Editing a Minibinder Against AmmeMemoRadiSam System Protein A

The target is AmmeMemoRadiSam system protein A from Aliikangiella, in a sequence that may be only one domain of the protein.

Target sequence: MPFTKLTQKDKQIILQTARHAIQYGLTYSKAPILELNSYSETLQQIGACFVTLKETNQLRGCIGGLEAKQPLIQDVADHAFAAAFKDPRFPKVNPIEEPMIHISVSILMPAEAMTFSSEADCLNQLVPGEDGLVLRYNGFKATFLPTVWEQLPEPQSFINHLKKKAGLSESFWSDEIEISRYKTINID

The binder is a 63-residue minibinder, and every edit below is made on it.

Starting binder sequence: DDYDFFIFEFDGWTNVDFRDRDDETVRIALRRDQQRRYRDADGDLLIFEVNRNGNFRVERIRR

The predicted pose of the binder on its target:
């Protein structure tokens, strides 16, 4: 299990690195390339994250990925930069607002494929409030982070909305649907 | 060439990330009842849509 040794110091460094990446982006219009040897071995592990920015309790940016393909701390920097400057929903962060932004990071634990005999069986295995899901079908890959349970607390509703994000109707079910679940470590 | 679309939702937005060849990640964001168009590197037109019920679709029109 990656990130089993994530300390409180590591968590503070994650948040500091996300903020540094935004500040760096204000000057250089790109994410910093970090000197990885200066970070703990835990933070150098290959990982994936989402970075969420809020300003006055309102969403200001949220970018991330599922694929663990680079050291976690560099993924934090890349996605902090993207959330601040590459989120198509919002204008780029500017220097006046940057100090007002609240940063949170969700580290995605490795997804585990679910085994189920039916949609009903799949639903019975879900843990509302804890499970993030990835649904793959016909070239689409859709995810709901665990926080989506706050808006969709019933498993049937959660799965139905996830199917819609994968381009499927709510009534559609096929043995070719692949669902994986993951947990997150949330840092705010 | 088939795209690997990554779709996620946050705060009422549907976000779609994908790569057009080896370029940077293309990011599309839609609310319900919205459409966005993207011309890819091959000249094909991608039409992204979320309907009022939240259903996501993409149509690819070959050049």
């Amino acid at each position: 299990m990656p990130f089993t040794k994530l300390t409180q110091k590591d968590k503070q460094i994650i948040l500091q690195t996300a903020r540094h990446a935004i500040q760096y982006g204000l000057t250089y219009s790109k994410a910093p390339i970090l000197e990885l040897n200066s970070y703990s071995e835990t933070l150098q592990q290959i990982g994936a994250c989402f970075v969420t920015l809020k300003e006055t309790n309102q969403l200001r940016g949220c970018i991330g990925g599922l694929e663990a393909k680079q050291p976690l701390i560099q993924d934090v920097a890349d996605h902090a930069f993207a959330a601040a400057f590459k989120d198509p929903r919002f204008p780029k962060v500017n220097p006046i607002e940057e100090p007002m932004i609240h940063i949170s990071v969700s580290i995605l634990m490795p997804a585990e494929a679910m085994t189920f005999s039916s949609e009903a069986d799949c639903l019975n295995q879900l843990v509302p409030g804890e499970d993030g899901l990835v649904l793959r079908y016909n070239g689409f890959k859709a995810t709901f982070l665990p926080t989506v349970w706050e808006q969709l607390p019933e498993p049937q509703s959660f799965i139905n909305h996830l199917k819609k994000k994968a381009g499927l109707s709510e009534s559609f079910w096929s043995d070719e649907i692949e669902i994986s679940r993951y947990k997150t470590i949330n840092i705010d | 060439d088939d795209y690997d679309f990554f779709i996620f939702e946050f705060d009422g937005w549907t976000n779609v990330d994908f790569r057009d060849r080896d370029d940077e990640t293309v990011r599309i964001a839609l609310r319900r009842d919205q459409q966005r168009r993207y011309r890819d590197a091959d000249g094909d037109l991608l039409i992204f849509e979320v309907n009022r019920n939240g259903n996501f679709r993409v149509e690819r029109i070959r050049r």

Every structure and every outcome here is computed by a structure prediction model; nothing has been measured in a lab.

The first candidate carries D17Q, on the binder's second strand, and is compared with the starting design, which serves as the first reference. The edit likely makes the binder tighter than that reference. The aspartate only grazes the target's G64, and the glutamine makes similarly light contact with G64 and its neighbor I63. The swap removes a negative charge and adds a slightly longer, neutral side chain, but contacts this faint don't explain the gain. D17Q is carried forward, and this candidate becomes the reference.

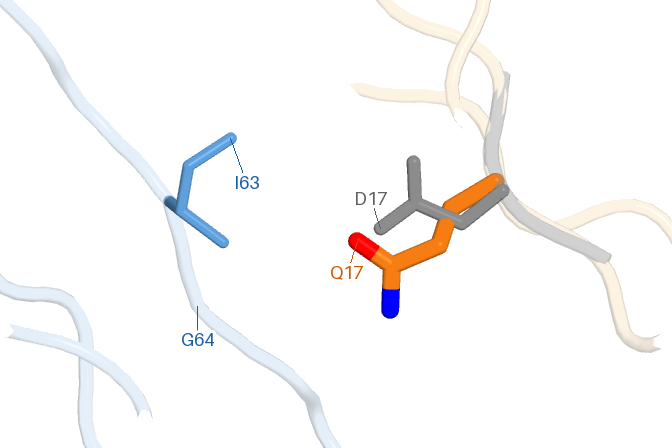
Close-up of D17Q, with the old side chain in gray, the new one in orange and the target's I63 and G64 in blue. Only one of the repeated predictions is pictured each time, with dashes for its possible hydrogen bonds; the text follows the consensus of the predictions, so the two can differ.

The next candidate makes two edits together: F10D, on the first strand, and N15L, on the second. I'd call the pair a predicted winner for binding the target. The old F10 rests against the target's T52, L59 and C62. D10 gives up T52 and L59, keeps C62, and forms a salt bridge with the target's R89, while its backbone also hydrogen-bonds to R89. At position 15, the asparagine's hydrogen bond to R89 gives way to a leucine lying against P88 and R89. An acid facing an arginine is a natural match, which may be part of the gain, but the pair doesn't show how much each edit contributes. Elsewhere, Q17 now hydrogen-bonds to the backbone of G64, and the binder's D4 ends up near the target's E67, a pairing of like charges. Both edits stay in the new reference.

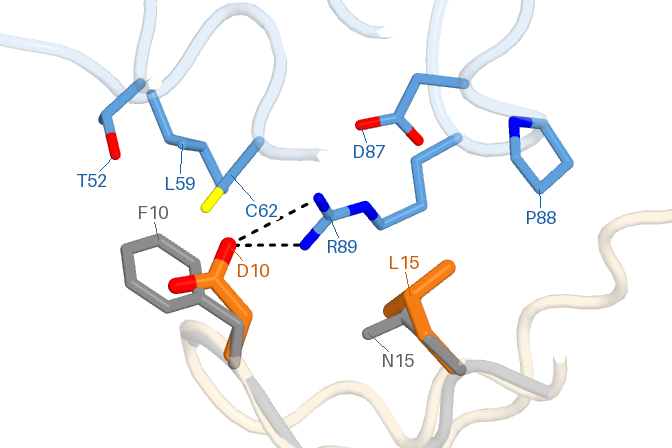
Close-up of F10D and N15L, with the target's T52, L59, C62, D87, P88 and R89.

Now comes I7F, in the middle of the first strand. The affinity of this variant for the target is estimated to be far lower than that of the reference. I7 sits against the target's F140, A142 and K165, and its backbone pairs with K141 and T143, so the two proteins meet there strand to strand. F7 keeps A142, K165 and the pairing with T143, but loses F140 and the pairing with K141. The neighboring F5 also loses its backbone bond to G139. The likely reason is size: phenylalanine is bulkier than isoleucine, and the strand appears unable to take it without giving up some of its pairing. The reference keeps I7.

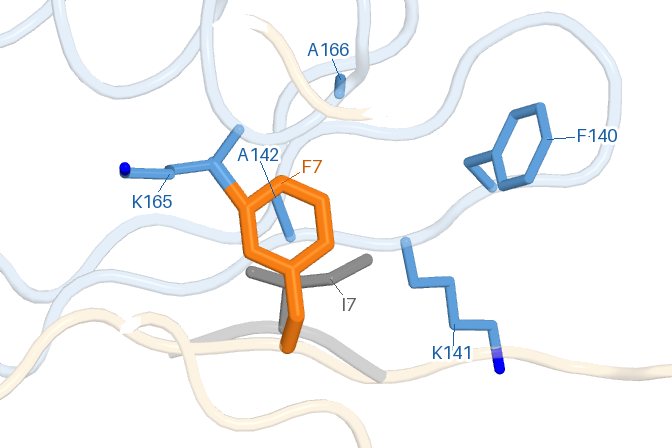
Close-up of I7F, with the target's F140, K141, A142, K165 and A166.

Three edits arrive together in the next candidate: D4E in a loop near the start of the binder, R27Y on the third strand, and A41S in another loop. The trio likely makes a tighter binder than the reference. E4 no longer sits near the target's E67 and makes only slight contact with G139. Y27 covers the same target residues as R27 did, namely I63, K86 and P88. Position 41 has no lasting contact with the target before or after. One plausible contribution is that tyrosine offers an uncharged aromatic face where arginine brought a positive charge close to the lysine K86. Still, the edits were tried together, so none can be given the credit. All three go into the new reference.

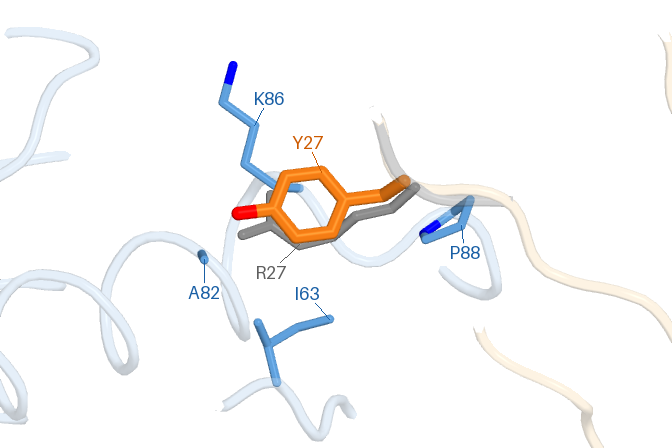
Close-up of R27Y, with the target's I63, A82, K86 and P88.

The next candidate has one edit, L15F, on the second strand. I'd call it a clear loser for binding the target, with a large predicted drop. What makes this instructive is that the contacts look richer: L15 in the reference lies against R89 alone, while F15 reaches I63, D87, P88 and R89. More contact does not mean a better fit, and the list doesn't explain the fall. The ring's extra bulk may cost something the contacts don't show. L15 stays in the reference.

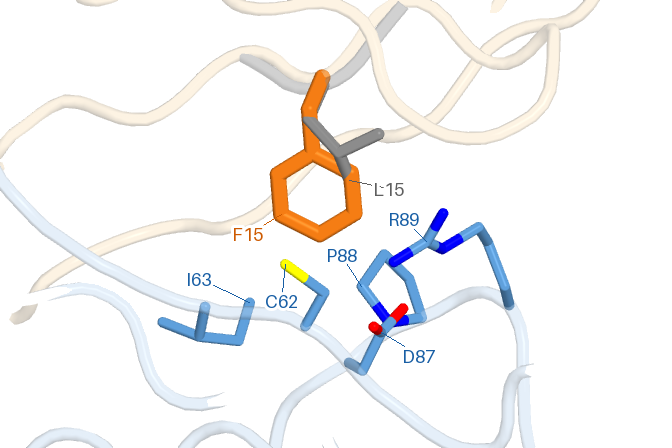
Close-up of L15F, with the target's C62, I63, D87, P88 and R89.

Position 7 comes up again, this time as I7Y. The affinity of this variant is estimated to be far below that of the reference. The tyrosine still touches A142 and K165, and its side chain makes new hydrogen bonds to the backbone of K141 and K165. In exchange, the strand's own backbone pairing with K141 and T143 disappears at this position, along with the contact to F140. The damage spreads to F5, which loses F140 and its backbone bond to K141, and to F6, which loses its contact with K141. As with phenylalanine, a large aromatic side chain seems to be more than this spot can hold, and the new polar bonds don't appear to make up for it. The reference still has I7.

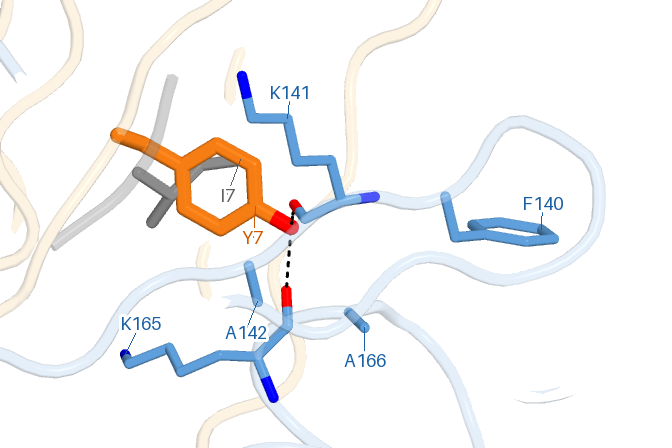
Close-up of I7Y, with the target's F140, K141, A142, K165 and A166.

The next candidate makes a single change at position 10 on the first strand, D10Y. The edit likely makes a much looser binder than the reference. D10 touches C62 and R89, forms a salt bridge with R89, and has a backbone hydrogen bond to that same arginine. Y10 drops all of this and lies against L59 instead. Nearby, D11 loses L59, and L15 shifts from R89 to P88. The simplest inference is that a neutral ring cannot replace the acid's charge pairing with R89. D10 remains.

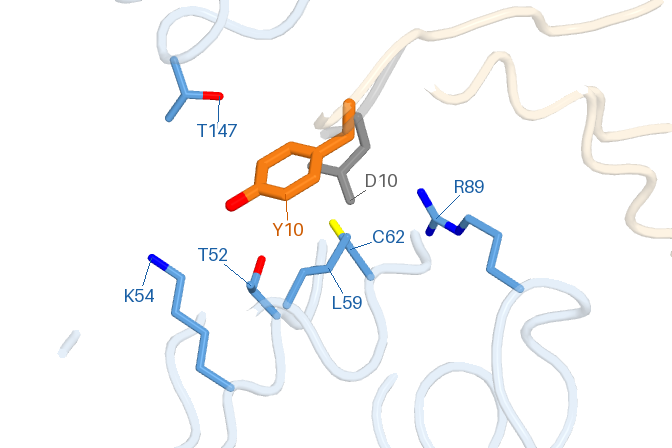
Close-up of D10Y, with the target's T52, K54, L59, C62, R89 and T147.

Another candidate combines I7F and D10F on the first strand with N55D on the sixth. I'd call the combination a heavy predicted loser for binding the target. F7 keeps F140, A142 and K165 this time, but its backbone pairing with K141 and T143 is gone. F10 turns to L59 and loses the salt bridge with R89. D55 only brushes K164, where N55 sat firmly against it. F5 and F6 lose contacts as well. The set can't be divided into separate effects, though the losses at positions 7 and 10 resemble those seen when each was changed alone. None of the three edits is kept.

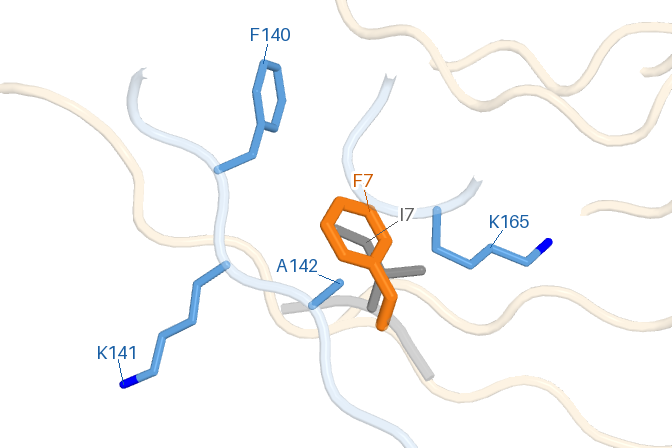
Close-up of I7F, with the target's F140, K141, A142 and K165.

At the start of the first strand, the next candidate changes F5L. Its affinity is estimated to be lower than that of the reference, a plain drop rather than a collapse. F5 lies against the target's F140, and its backbone pairs with G139 and K141. L5 keeps only a light touch on K141. F6 loses K141 and I7 loses F140, so the effect reaches along the strand. Leucine is greasy too, but it has no aromatic ring to set against F140, which may be why this end of the strand loosens. F5 stays.

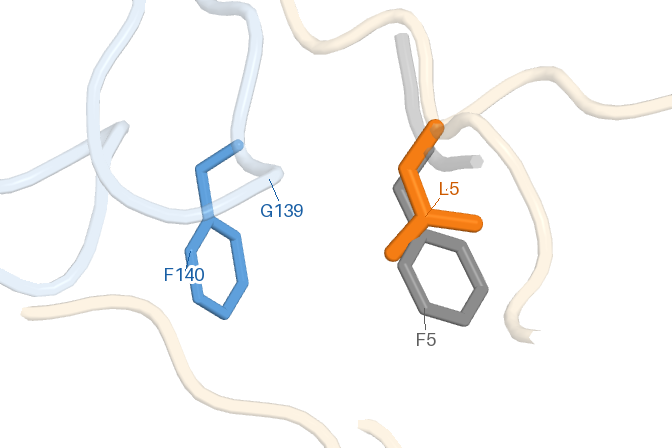
Close-up of F5L, with the target's G139 and F140.

The following edit, V50Q, is on the fifth strand. It likely leaves the binder neither tighter nor looser than the reference. V50 makes only slight contact with K165, while Q50 forms a hydrogen bond to it. R32 also no longer sits near K164, which removes a pairing of like charges. Both changes look favorable on paper, yet the prediction hardly moves, perhaps because a neutral side chain's hydrogen bond at this spot adds little. The reference keeps V50.

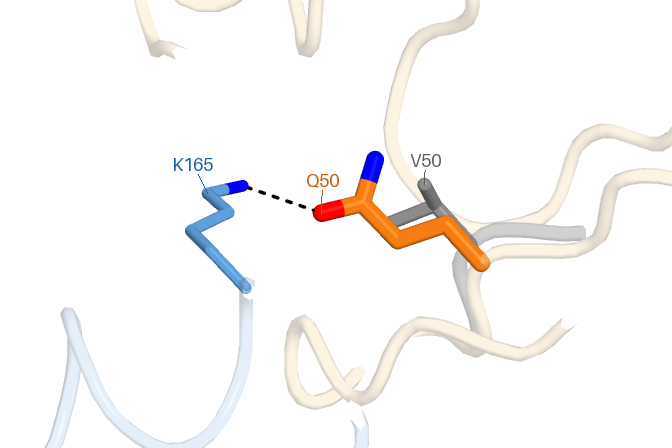
Close-up of V50Q, with the target's K165.

Three edits come together next: Y3K in the loop before the first strand, I7F on that strand, and Y27F on the third. I'd call this candidate a loser for binding the target, and by a large predicted margin. K3 grazes G139 just as Y3 did, and F27 covers the same I63, K86 and P88 as Y27. F7 touches F140, K141, A142 and K165 and keeps the backbone bond with T143, but not the one with K141. F6 loses F50 and T143, and D10 loses C62. The pattern points toward position 7, where phenylalanine has already done badly alone, but the cost of the other two edits can't be separated out. The reference is unchanged.

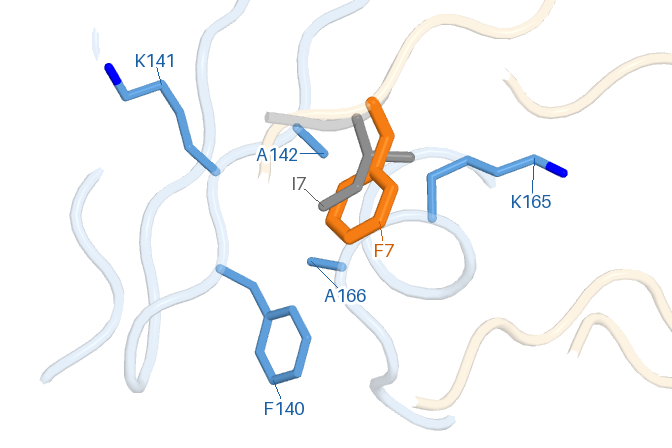
Close-up of I7F, with the target's F140, K141, A142, K165 and A166.

The next candidate pairs E4D, in the early loop, with L15K, on the second strand. Its affinity is estimated to be far lower than that of the reference. D4 forms a salt bridge with K141 but sits near E67 again. K15 forms a salt bridge with D87 and a hydrogen bond to the backbone of C62, yet it also places a positive charge beside R89. That repulsion may offset the new bonds, though the two edits can't be told apart here. Neither is kept.

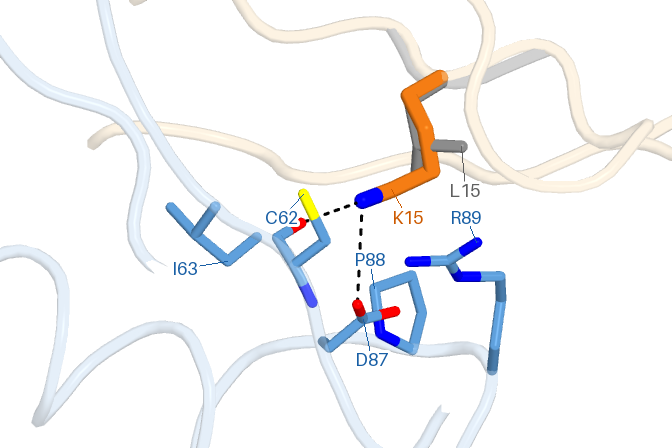
Close-up of L15K, with the target's C62, I63, D87, P88 and R89.

Position 27 on the third strand is then changed alone, as Y27V. The edit likely makes a far looser binder than the reference. Y27 spans I63, K86 and P88, while V27 reaches only I63 and P88. Valine is smaller and has no aromatic ring, so it probably leaves K86 uncovered. Y27 stays in the reference.

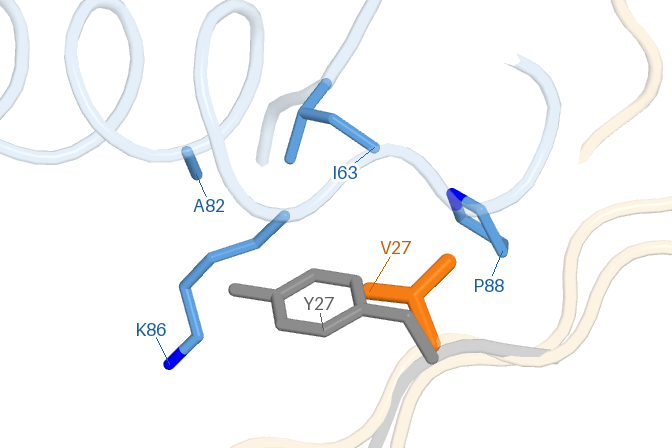
Close-up of Y27V, with the target's I63, A82, K86 and P88.

On the first strand, the next candidate changes E9Q. I'd call it a loser for binding the target, with a large predicted loss. Glutamine is nearly the same size as glutamate and still sits against F144 and K165. What goes missing at this position is the salt bridge with K165, so the lost negative charge is the likeliest cause. D10 also loses its contact with C62. E9 is retained.

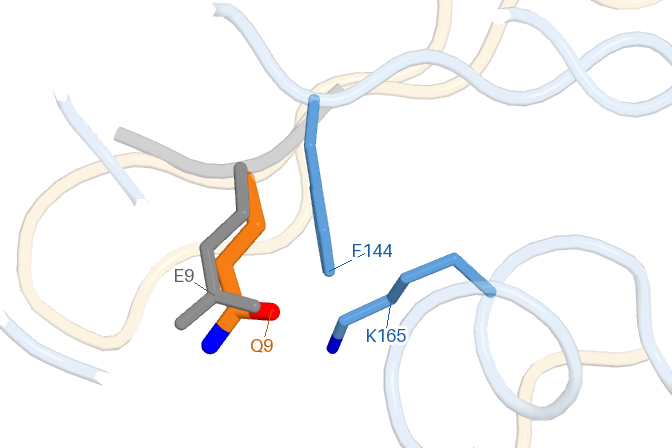
Close-up of E9Q, with the target's F144 and K165.

The next candidate carries W13Y, on the second strand. The affinity of this variant is estimated to be close to that of the reference. Both W13 and Y13 lie against R89, and either aromatic ring seems to serve there. E4 gains a salt bridge with the target's R136, without a visible effect on the prediction. W13 stays.

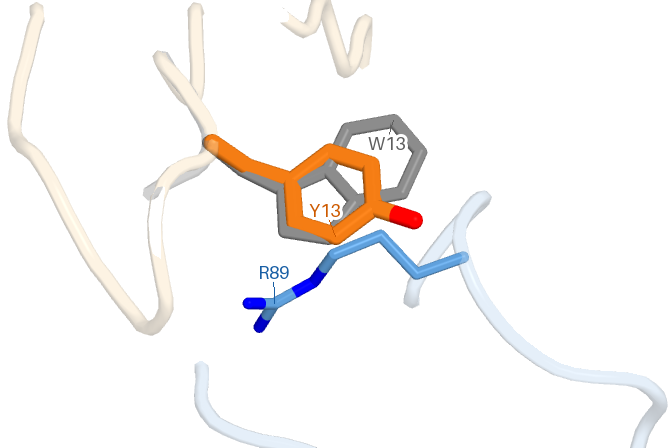
Close-up of W13Y, with the target's R89.

The best design overall is therefore the one carrying D4E, F10D, N15L, D17Q, R27Y and A41S. It is predicted to bind far more tightly than the starting design, and its modelled interface is a confident one.

Final binder sequence: DDYEFFIFEDDGWTLVQFRDRDDETVYIALRRDQQRRYRDSDGDLLIFEVNRNGNFRVERIRR

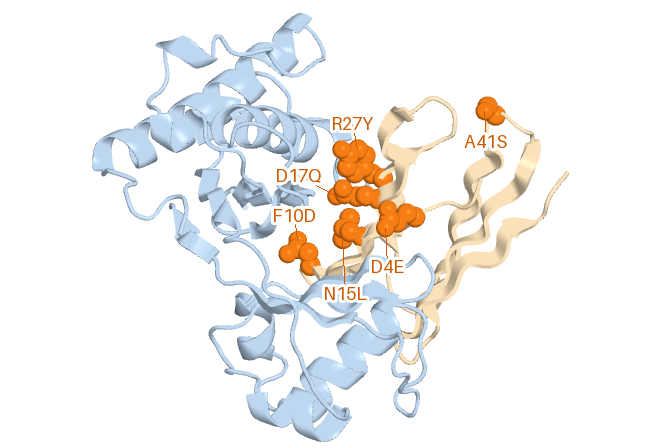
The whole final complex, with the target in pale blue, the binder in pale orange and the side chains that differ from the start as orange spheres.

What does this target want from a binder? The predictions favor a first strand that pairs backbone to backbone with the target's G139, K141 and T143. Position 7 should be isoleucine rather than a large aromatic: phenylalanine and tyrosine each do badly there alone, and phenylalanine does so again in company. Position 5 favors phenylalanine over leucine, against F140. F6, F8, F56 and V58 add further greasy contact but were never varied, so their importance is only suggested.

The target's basic residues call for acids. E9 should keep its charge for K165, and D10 its charge for R89, since tyrosine alone at position 10 does badly. Position 15 favors a mid-sized greasy leucine; phenylalanine looks too bulky, and lysine also fares badly, though it was tested only alongside E4D. Position 27 favors tyrosine over valine, while phenylalanine there remains unresolved. Position 17 favors glutamine over aspartate, for reasons the contacts leave open. Positions 13 and 50 tolerate the swaps tried. Above all, the predictions favor avoiding bulk that disturbs the first strand and positive charge beside R89, and they warn against assuming that a longer list of contacts makes a better design.